The target is a PqqD family protein from an Omnitrophica bacterium. The site on it combines a stretch of strand and its adjoining loops with the face of a helix, and the binder is a nanobody of 120 residues.

Target sequence: MMMKKTMVLHKNPEMVTRVLGDETLLLPIYKRADEIKCIYSLNKVASEVWKMINSKRILSEIKKLILKKFDTTKKEVDKEMQKFLKDLRRIKAIK

Starting nanobody: QVQLVESGGGLVQAGGSLRLSCAASGSSISNLDMGWYRQAPGKQREVVATSPHSGMTAYADSVKGRFTISRDNDKNTVDLQMNNLKPEDTADYYCRAIDYELGDGPEDYWGQGTQVTVSS

In silico complex, binder last:
Amino acid sequence: MMMKKTMVLHKNPEMVTRVLGDETLLLPIYKRADEIKCIYSLNKVASEVWKMINSKRILSEIKKLILKKFDTTKKEVDKEMQKFLKDLRRIKAIK
Amino acid sequence: QVQLVESGGGLVQAGGSLRLSCAASGSSISNLDMGWYRQAPGKQREVVATSPHSGMTAYADSVKGRFTISRDNDKNTVDLQMNNLKPEDTADYYCRAIDYELGDGPEDYWGQGTQVTVSS
Repeated sequence: MMMKKTMVLHKNPEMVTRVLGDETLLLPIYKRADEIKCIYSLNKVASEVWKMINSKRILSEIKKLILKKFDTTKKEVDKEMQKFLKDLRRIKAIK
Repeated sequence: QVQLVESGGGLVQAGGSLRLSCAASGSSISNLDMGWYRQAPGKQREVVATSPHSGMTAYADSVKGRFTISRDNDKNTVDLQMNNLKPEDTADYYCRAIDYELGDGPEDYWGQGTQVTVSS
């Protein structure tokens, strides 16, 4: 499903963020004892995208900021952002 | 259709290291979600580490900091570096690929597994 340029993303507050050097960890707050506990690690670019999600920026603004910060292309940012946001939704890191 | 072959399992003493490798054929892993799972005798298969084709990895809490998943799209492989191994890591380890791009829903591919035994 295509993401709209004007979409605003919201972090799930039940996903705790921890930063260790260049690594960003996302730690879900698990409510059931029988849940398999997973810790998610974000690479450098994904960590920057995660920091830019603030419930105010629209998706196109996040893409422009990534283009300024990294040596990459608009086509590559569009492709990788769609993959990453799909993953964030699947693990319920964004709502 | 994707075929997955694991290698690198064996017997190792506690505190030791092993590197598991998963070689894929039939399709490029560059568009696949790849992962390592394990199953100890009498237990259900559990996630160990996953490498979606995005910029995110996932680790079971029990292995984070000790295990590292990595993919090499040029070699079409996904590896699991296992350090500081413990007897509770003893299990059959399975490589998994998920293809979400298929029109009739996701396709799930599993390897035959490789045995890891960690002695105390």

Residues are numbered sequentially along each chain, without an antibody numbering scheme. Every structure and every change in binding here is a computed prediction, not a measurement.

At the start, the nanobody's CDR2 runs along target residues Ile39 to Asn43, pairing backbone to backbone, and also meets the target helix at Lys83, Phe84, Asp87 and Ile91. Each round makes its substitutions on the best design so far and is compared with it.

Q: What's the likely effect of Tyr59Trp, in CDR2?

A: Likely no real change. Either residue hydrogen-bonds to target Ile39 through its backbone, which a swap of aromatic rings can leave intact. Elsewhere, binder Val47 gains contact with target Cys38, while binder Pro52 and Lys64 lose their packing against target Asp87 and Ile39, respectively. The starting design stays.

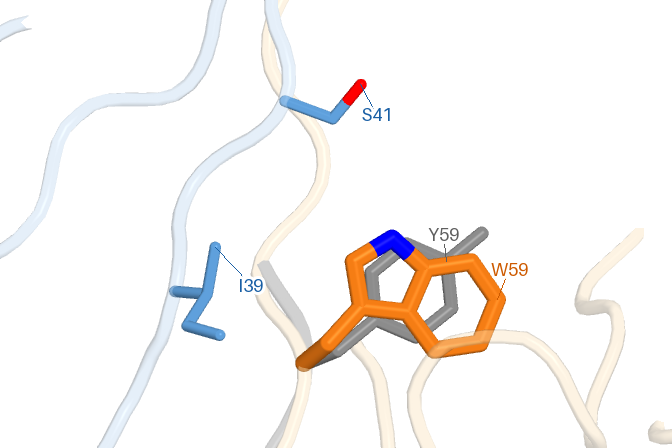
Tyr59Trp beside target Ile39 and Ser41, with the old side chain gray, the new one orange and the target's residues blue. Dashes in these pictures mark polar contacts in a single prediction; the text goes by what most predictions agree on, which may be fewer bonds.

Q: Does Ser54His/Gly55Gln, in CDR2, improve, impair or maintain binding?

A: It likely impairs it severely, and the pair is dropped. Ser54 had nestled against target Lys83 and Phe84 and hydrogen-bonded to Asp87, while Gly55 made a backbone bond with target Asn43. The new design cannot be placed reliably on the target. Crowding is plausible, since both residues grow, but neither can be blamed alone.

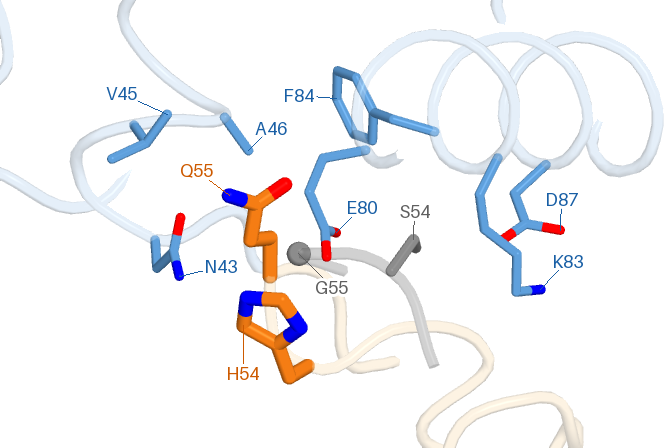
Ser54His/Gly55Gln with target residues including Asn43, Lys83, Phe84 and Asp87.

Q: True or false: Ser54Tyr alone would boost the binder's affinity for the target.

A: False; predicted affinity falls steeply, again with no dependable binding arrangement. Changing position 54 is therefore enough to upset the model. Tyrosine keeps a hydroxyl, but at the far end of a large ring, probably ill placed to replace serine's bond to target Asp87. Ser54 stays.

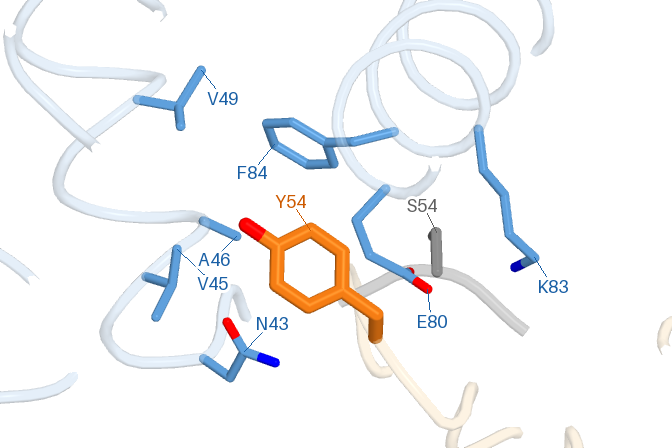
Ser54Tyr with target residues including Asn43, Glu80, Lys83 and Phe84.

Q: So if I introduce Thr57Phe in CDR2, does binding go down?

A: No, it is predicted to hold steady. The backbone bond to target Ser41 survives, and the new ring rests against that residue. Binder Met56 also reaches target Phe84 and Leu88. These added contacts bring no clear benefit, so Thr57 is kept.

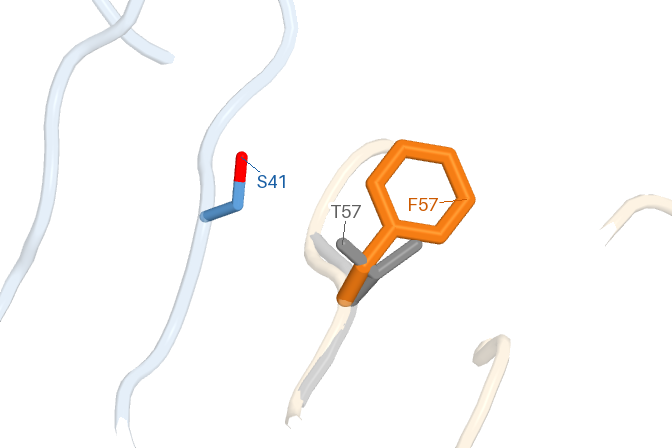
Thr57Phe next to target Ser41.

Q: Does Asp33Leu, in CDR1, reduce the binder's affinity for the target?

A: Yes, it greatly reduces predicted affinity, and no convincing complex emerges. Asp33 sits near target Asp87, so removing its negative charge might have been expected to relieve repulsion. The starting contacts do not explain the loss, though leucine may be a poor neighbor for this highly charged helix. Asp33 stays.

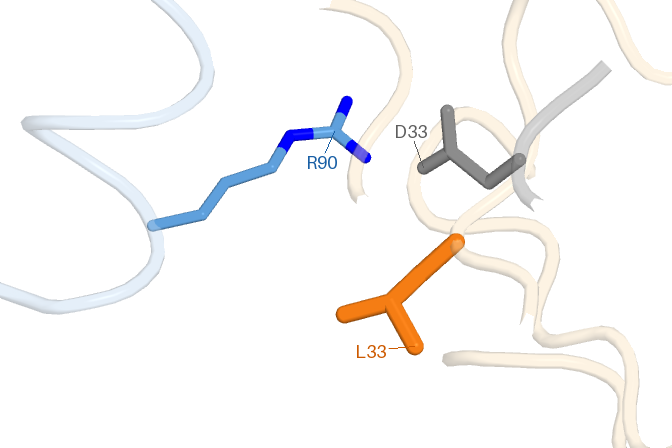
Asp33Leu near target Arg90.

Q: What's the likely effect of Tyr59Ser?

A: Likely a large loss in binding, with the nanobody's placement left uncertain. Serine could in principle make the same backbone bond to target Ile39. Since tryptophan is tolerated here and serine is not, a large ring may be needed to support the binder's strand. The substitution is discarded.

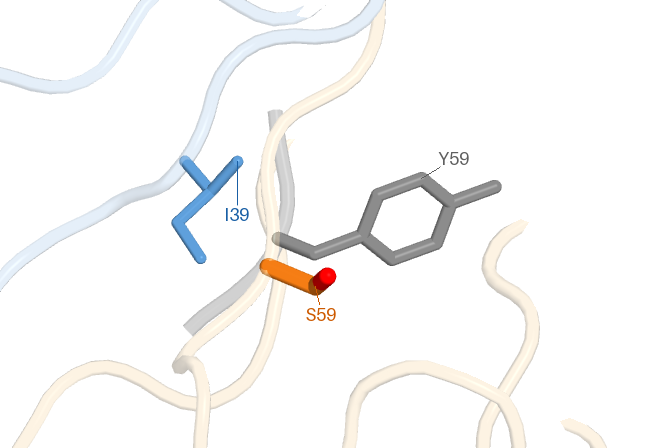
Tyr59Ser beside target Ile39.

Q: Would you expect Met56Tyr, in CDR2, to improve, impair or maintain binding?

A: It likely impairs it badly, leaving no trustworthy model of the complex. Met56 lies among target Tyr40, Leu42, Asp87 and Ile91, in a largely hydrophobic patch between strand and helix. A flexible methionine can presumably follow that surface where a rigid ring with a polar tip cannot. Met56 stays.

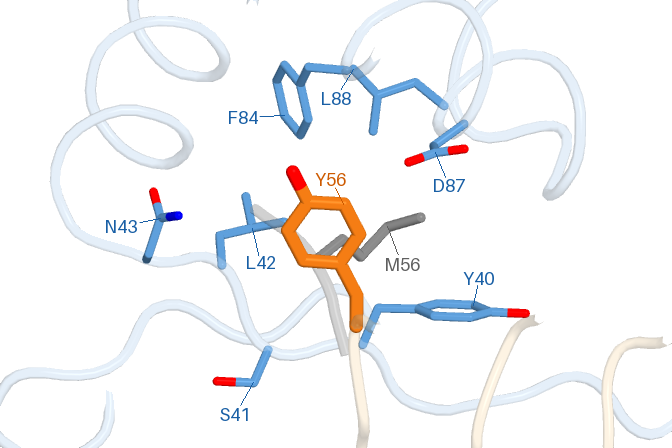
Met56Tyr among target residues including Tyr40, Leu42, Phe84, Asp87 and Leu88.

Q: True or false: His53Thr, in CDR2, would raise affinity.

A: True, predicted affinity goes up. Histidine had leaned on target Lys83, whereas threonine only grazes Lys83 and Glu80. The contact of binder Pro52 with target Asp87 disappears, as does the backbone bond from binder Gly55 to target Asn43. The contacts do not account for the gain, though a smaller residue may sit more comfortably by the helix. This becomes the best design so far.

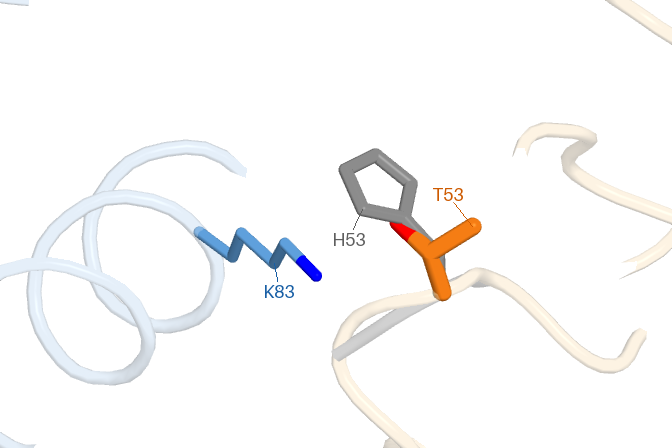
His53Thr beside target Lys83.

Q: So if I add Thr57Val/Tyr100Phe, does binding go down?

A: Yes, it drops sharply in the prediction, and the nanobody finds no reliable position. Thr57 had paired with the backbone of target Ser41, and Tyr100, in CDR3, had only brushed target Lys86. Each substitution removes a hydroxyl, but those contacts do not reveal which matters, or why. Neither is kept.

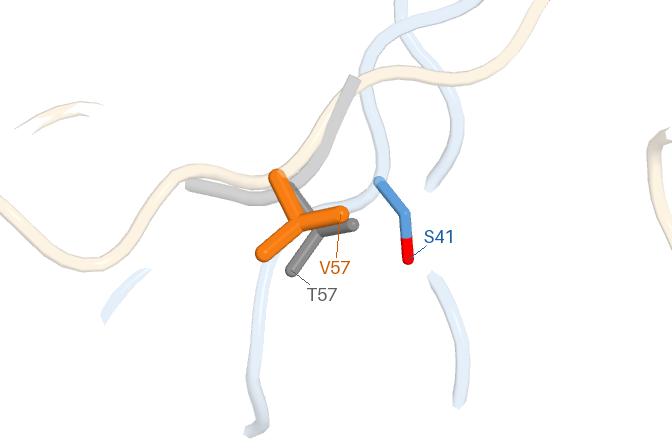
Thr57Val, one of the two substitutions, next to target Ser41.

Q: Does Ala58Glu/Tyr59Trp, in CDR2, reduce affinity?

A: No, it is predicted to raise it. Alanine had touched target Tyr40, and the longer glutamate lies against Cys38 as well. Trp59 keeps the backbone bond to target Ile39. Binder Asp33 gains a salt bridge with target Lys83, and binder Gly55 regains its bond to target Asn43. Tyr59Trp was neutral in the starting design, which hints at Glu58 as the source, but Ala58Glu is not tried alone. Both join Thr53 in the best design so far.

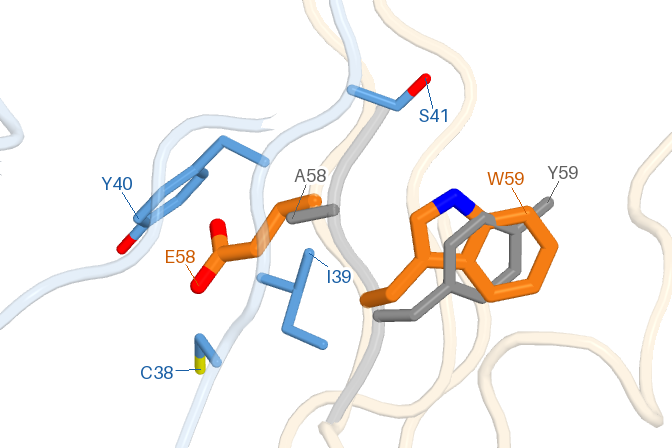
Ala58Glu/Tyr59Trp along target Cys38, Ile39, Tyr40 and Ser41.

Q: What's the likely effect of Pro52Phe, in CDR2?

A: Likely a large gain in binding. Proline no longer had any lasting contact with the target, while phenylalanine reaches Asp87. Binder Asp33 switches its salt bridge from target Lys83 to Arg90, binder Tyr100 settles against Arg90, and binder Glu58 hydrogen-bonds to target Tyr40, although the Gly55 backbone bond is lost again. The ring seems to fill a gap and seat the nanobody better against the helix. Phe52 is carried forward.

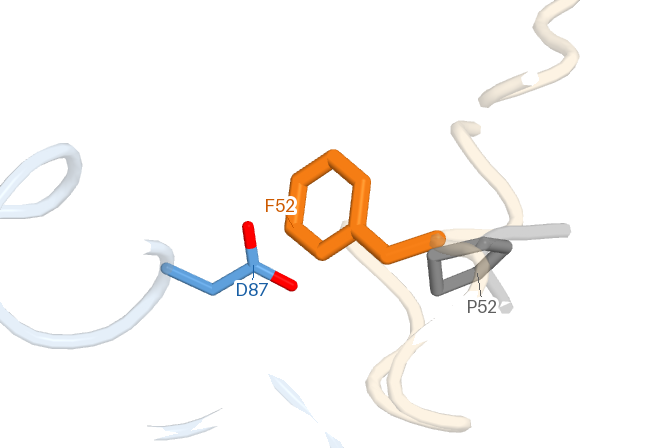
Pro52Phe beside target Asp87.

Q: Does Tyr100Phe by itself improve, impair or maintain binding?

A: It likely maintains it. Tyr100 now both lies against target Arg90 and hydrogen-bonds to it. Phenylalanine keeps only the packing, so that bond appears dispensable. This casts suspicion on Thr57Val in the earlier pair, though the surrounding design has changed since then. Tyr100 stays.

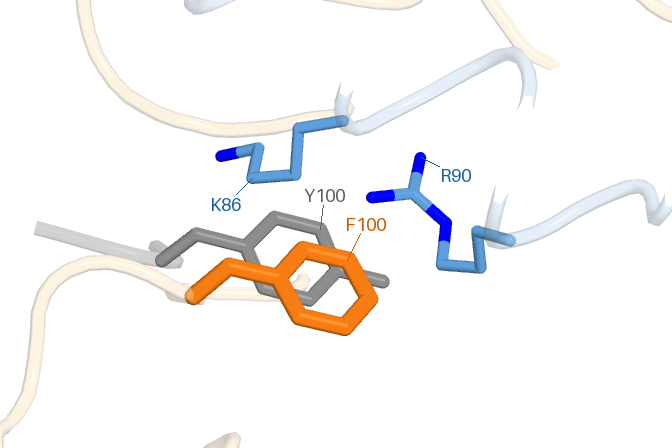
Tyr100Phe near target Lys86 and Arg90.

Q: True or false: Ser54Arg would boost affinity.

A: False; predicted affinity goes down. Arginine keeps contact with target Lys83 and Phe84 and forms a salt bridge with Glu80, while binder Gly55 recovers its bond to target Asn43. However, the hydrogen bond to target Asp87 is gone, and a positive charge now sits near Lys83. Those costs apparently outweigh the gains, and Ser54 is retained.

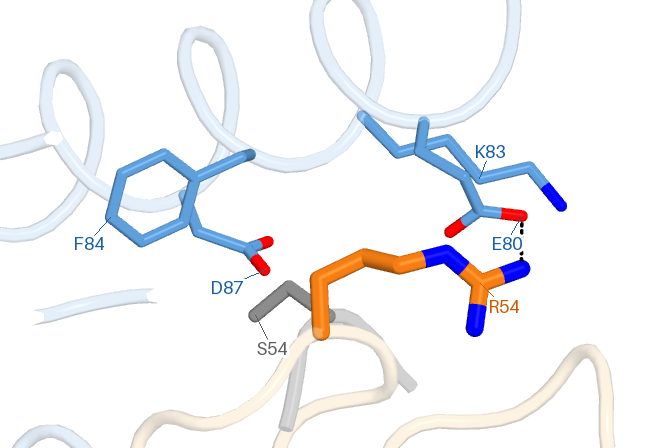
Ser54Arg among target Glu80, Lys83, Phe84 and Asp87.

Q: So if I shorten a side chain with Glu58Asp, does binding go down?

A: Yes, it is expected to drop a long way. Aspartate still touches target Tyr40, but loses the hydrogen bond to it and the contact with Cys38. The charge is unchanged, so reach is probably what counts, consistent with the earlier gain when glutamate replaced alanine. Glu58 stays.

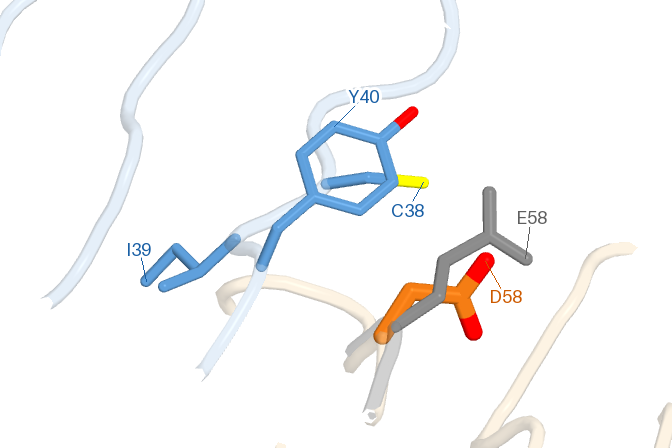
Glu58Asp beside target Cys38, Ile39 and Tyr40.

Q: Does Ser54Thr/Tyr100His reduce affinity?

A: No, it leaves predicted affinity about as it is. Threonine, another small hydroxyl-bearing residue, preserves serine's packing against target Lys83 and Phe84 and its bond to Asp87. Histidine reproduces tyrosine's packing and hydrogen bond with target Arg90. Binder Gly55 bonds to target Asn43 again, while binder Asp33 loses its salt bridge with Arg90. The pair is not adopted.

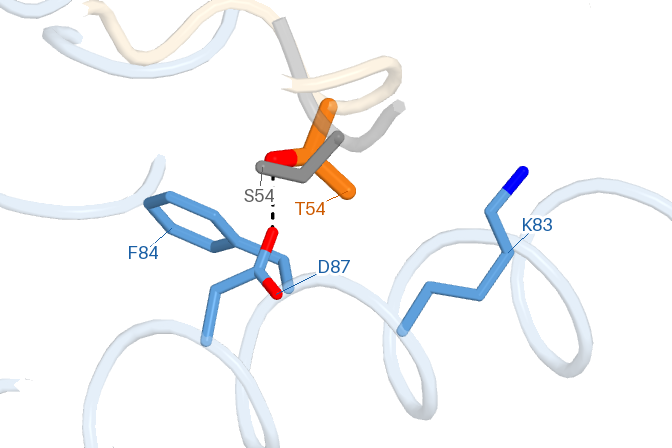
Ser54Thr, one of the two substitutions, with target Lys83, Phe84 and Asp87.

Q: What's the likely effect of Gly55Ala/Tyr100Arg?

A: Likely no real change. Glycine had skimmed target Ser41 and Asn43, and alanine does the same while just reaching Leu42. Arg100 still lies against target Arg90, but trades the hydrogen bond for a close approach of like charges. Binder Thr53 gains a hydrogen bond involving backbone with target Lys83. Small effects may be cancelling, and neither substitution is kept.

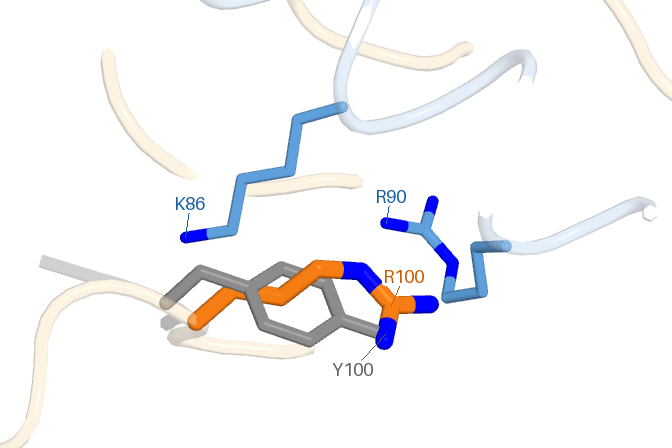
Tyr100Arg, one of the two substitutions, near target Lys86 and Arg90.

The best design overall carries Pro52Phe/His53Thr/Ala58Glu/Tyr59Trp. It is predicted to bind far better than the starting nanobody, and its interface is modelled with confidence.

Final nanobody: QVQLVESGGGLVQAGGSLRLSCAASGSSISNLDMGWYRQAPGKQREVVATSFTSGMTEWADSVKGRFTISRDNDKNTVDLQMNNLKPEDTADYYCRAIDYELGDGPEDYWGQGTQVTVSS

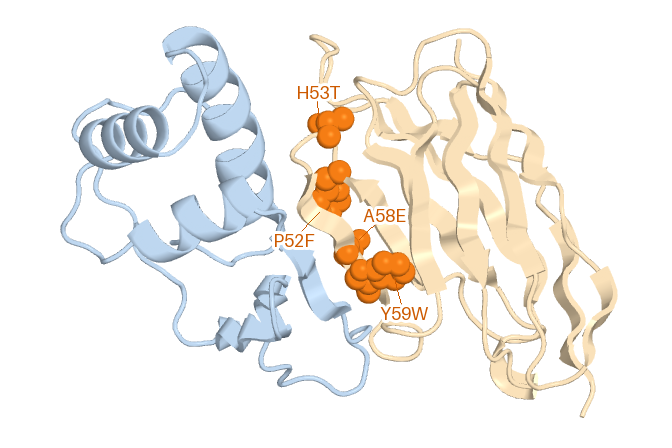
The whole final complex, with the target pale blue, the binder pale orange and the side chains that differ from the start as orange spheres.

For this target, the predictions favor a CDR2 that pairs with the exposed strand and fits closely against the helix. Binder positions 57, 59 and 61 make backbone bonds to target Ser41, Ile39 and Lys37, with framework Lys64 adding a salt bridge to target Glu23. Position 59 does best with a large aromatic residue, and position 58 with a glutamate long enough to reach target Cys38 and bond to Tyr40. Flexible, hydrophobic Met56 suits the patch between strand and helix.

On the helix side, the models favor phenylalanine at binder position 52 against target Asp87, threonine over histidine at 53, and a small hydroxyl-bearing residue at 54 to bond with Asp87. Asp33 is worth keeping near target Arg90, while position 100 tolerates varied side chains that can lie against that arginine.

The predictions argue against bulky residues at 54, tyrosine at 56, a shorter acid at 58, serine at 59 and leucine at 33, and suggest caution with valine at 57. They also show that an added contact or salt bridge does not by itself mean stronger predicted binding.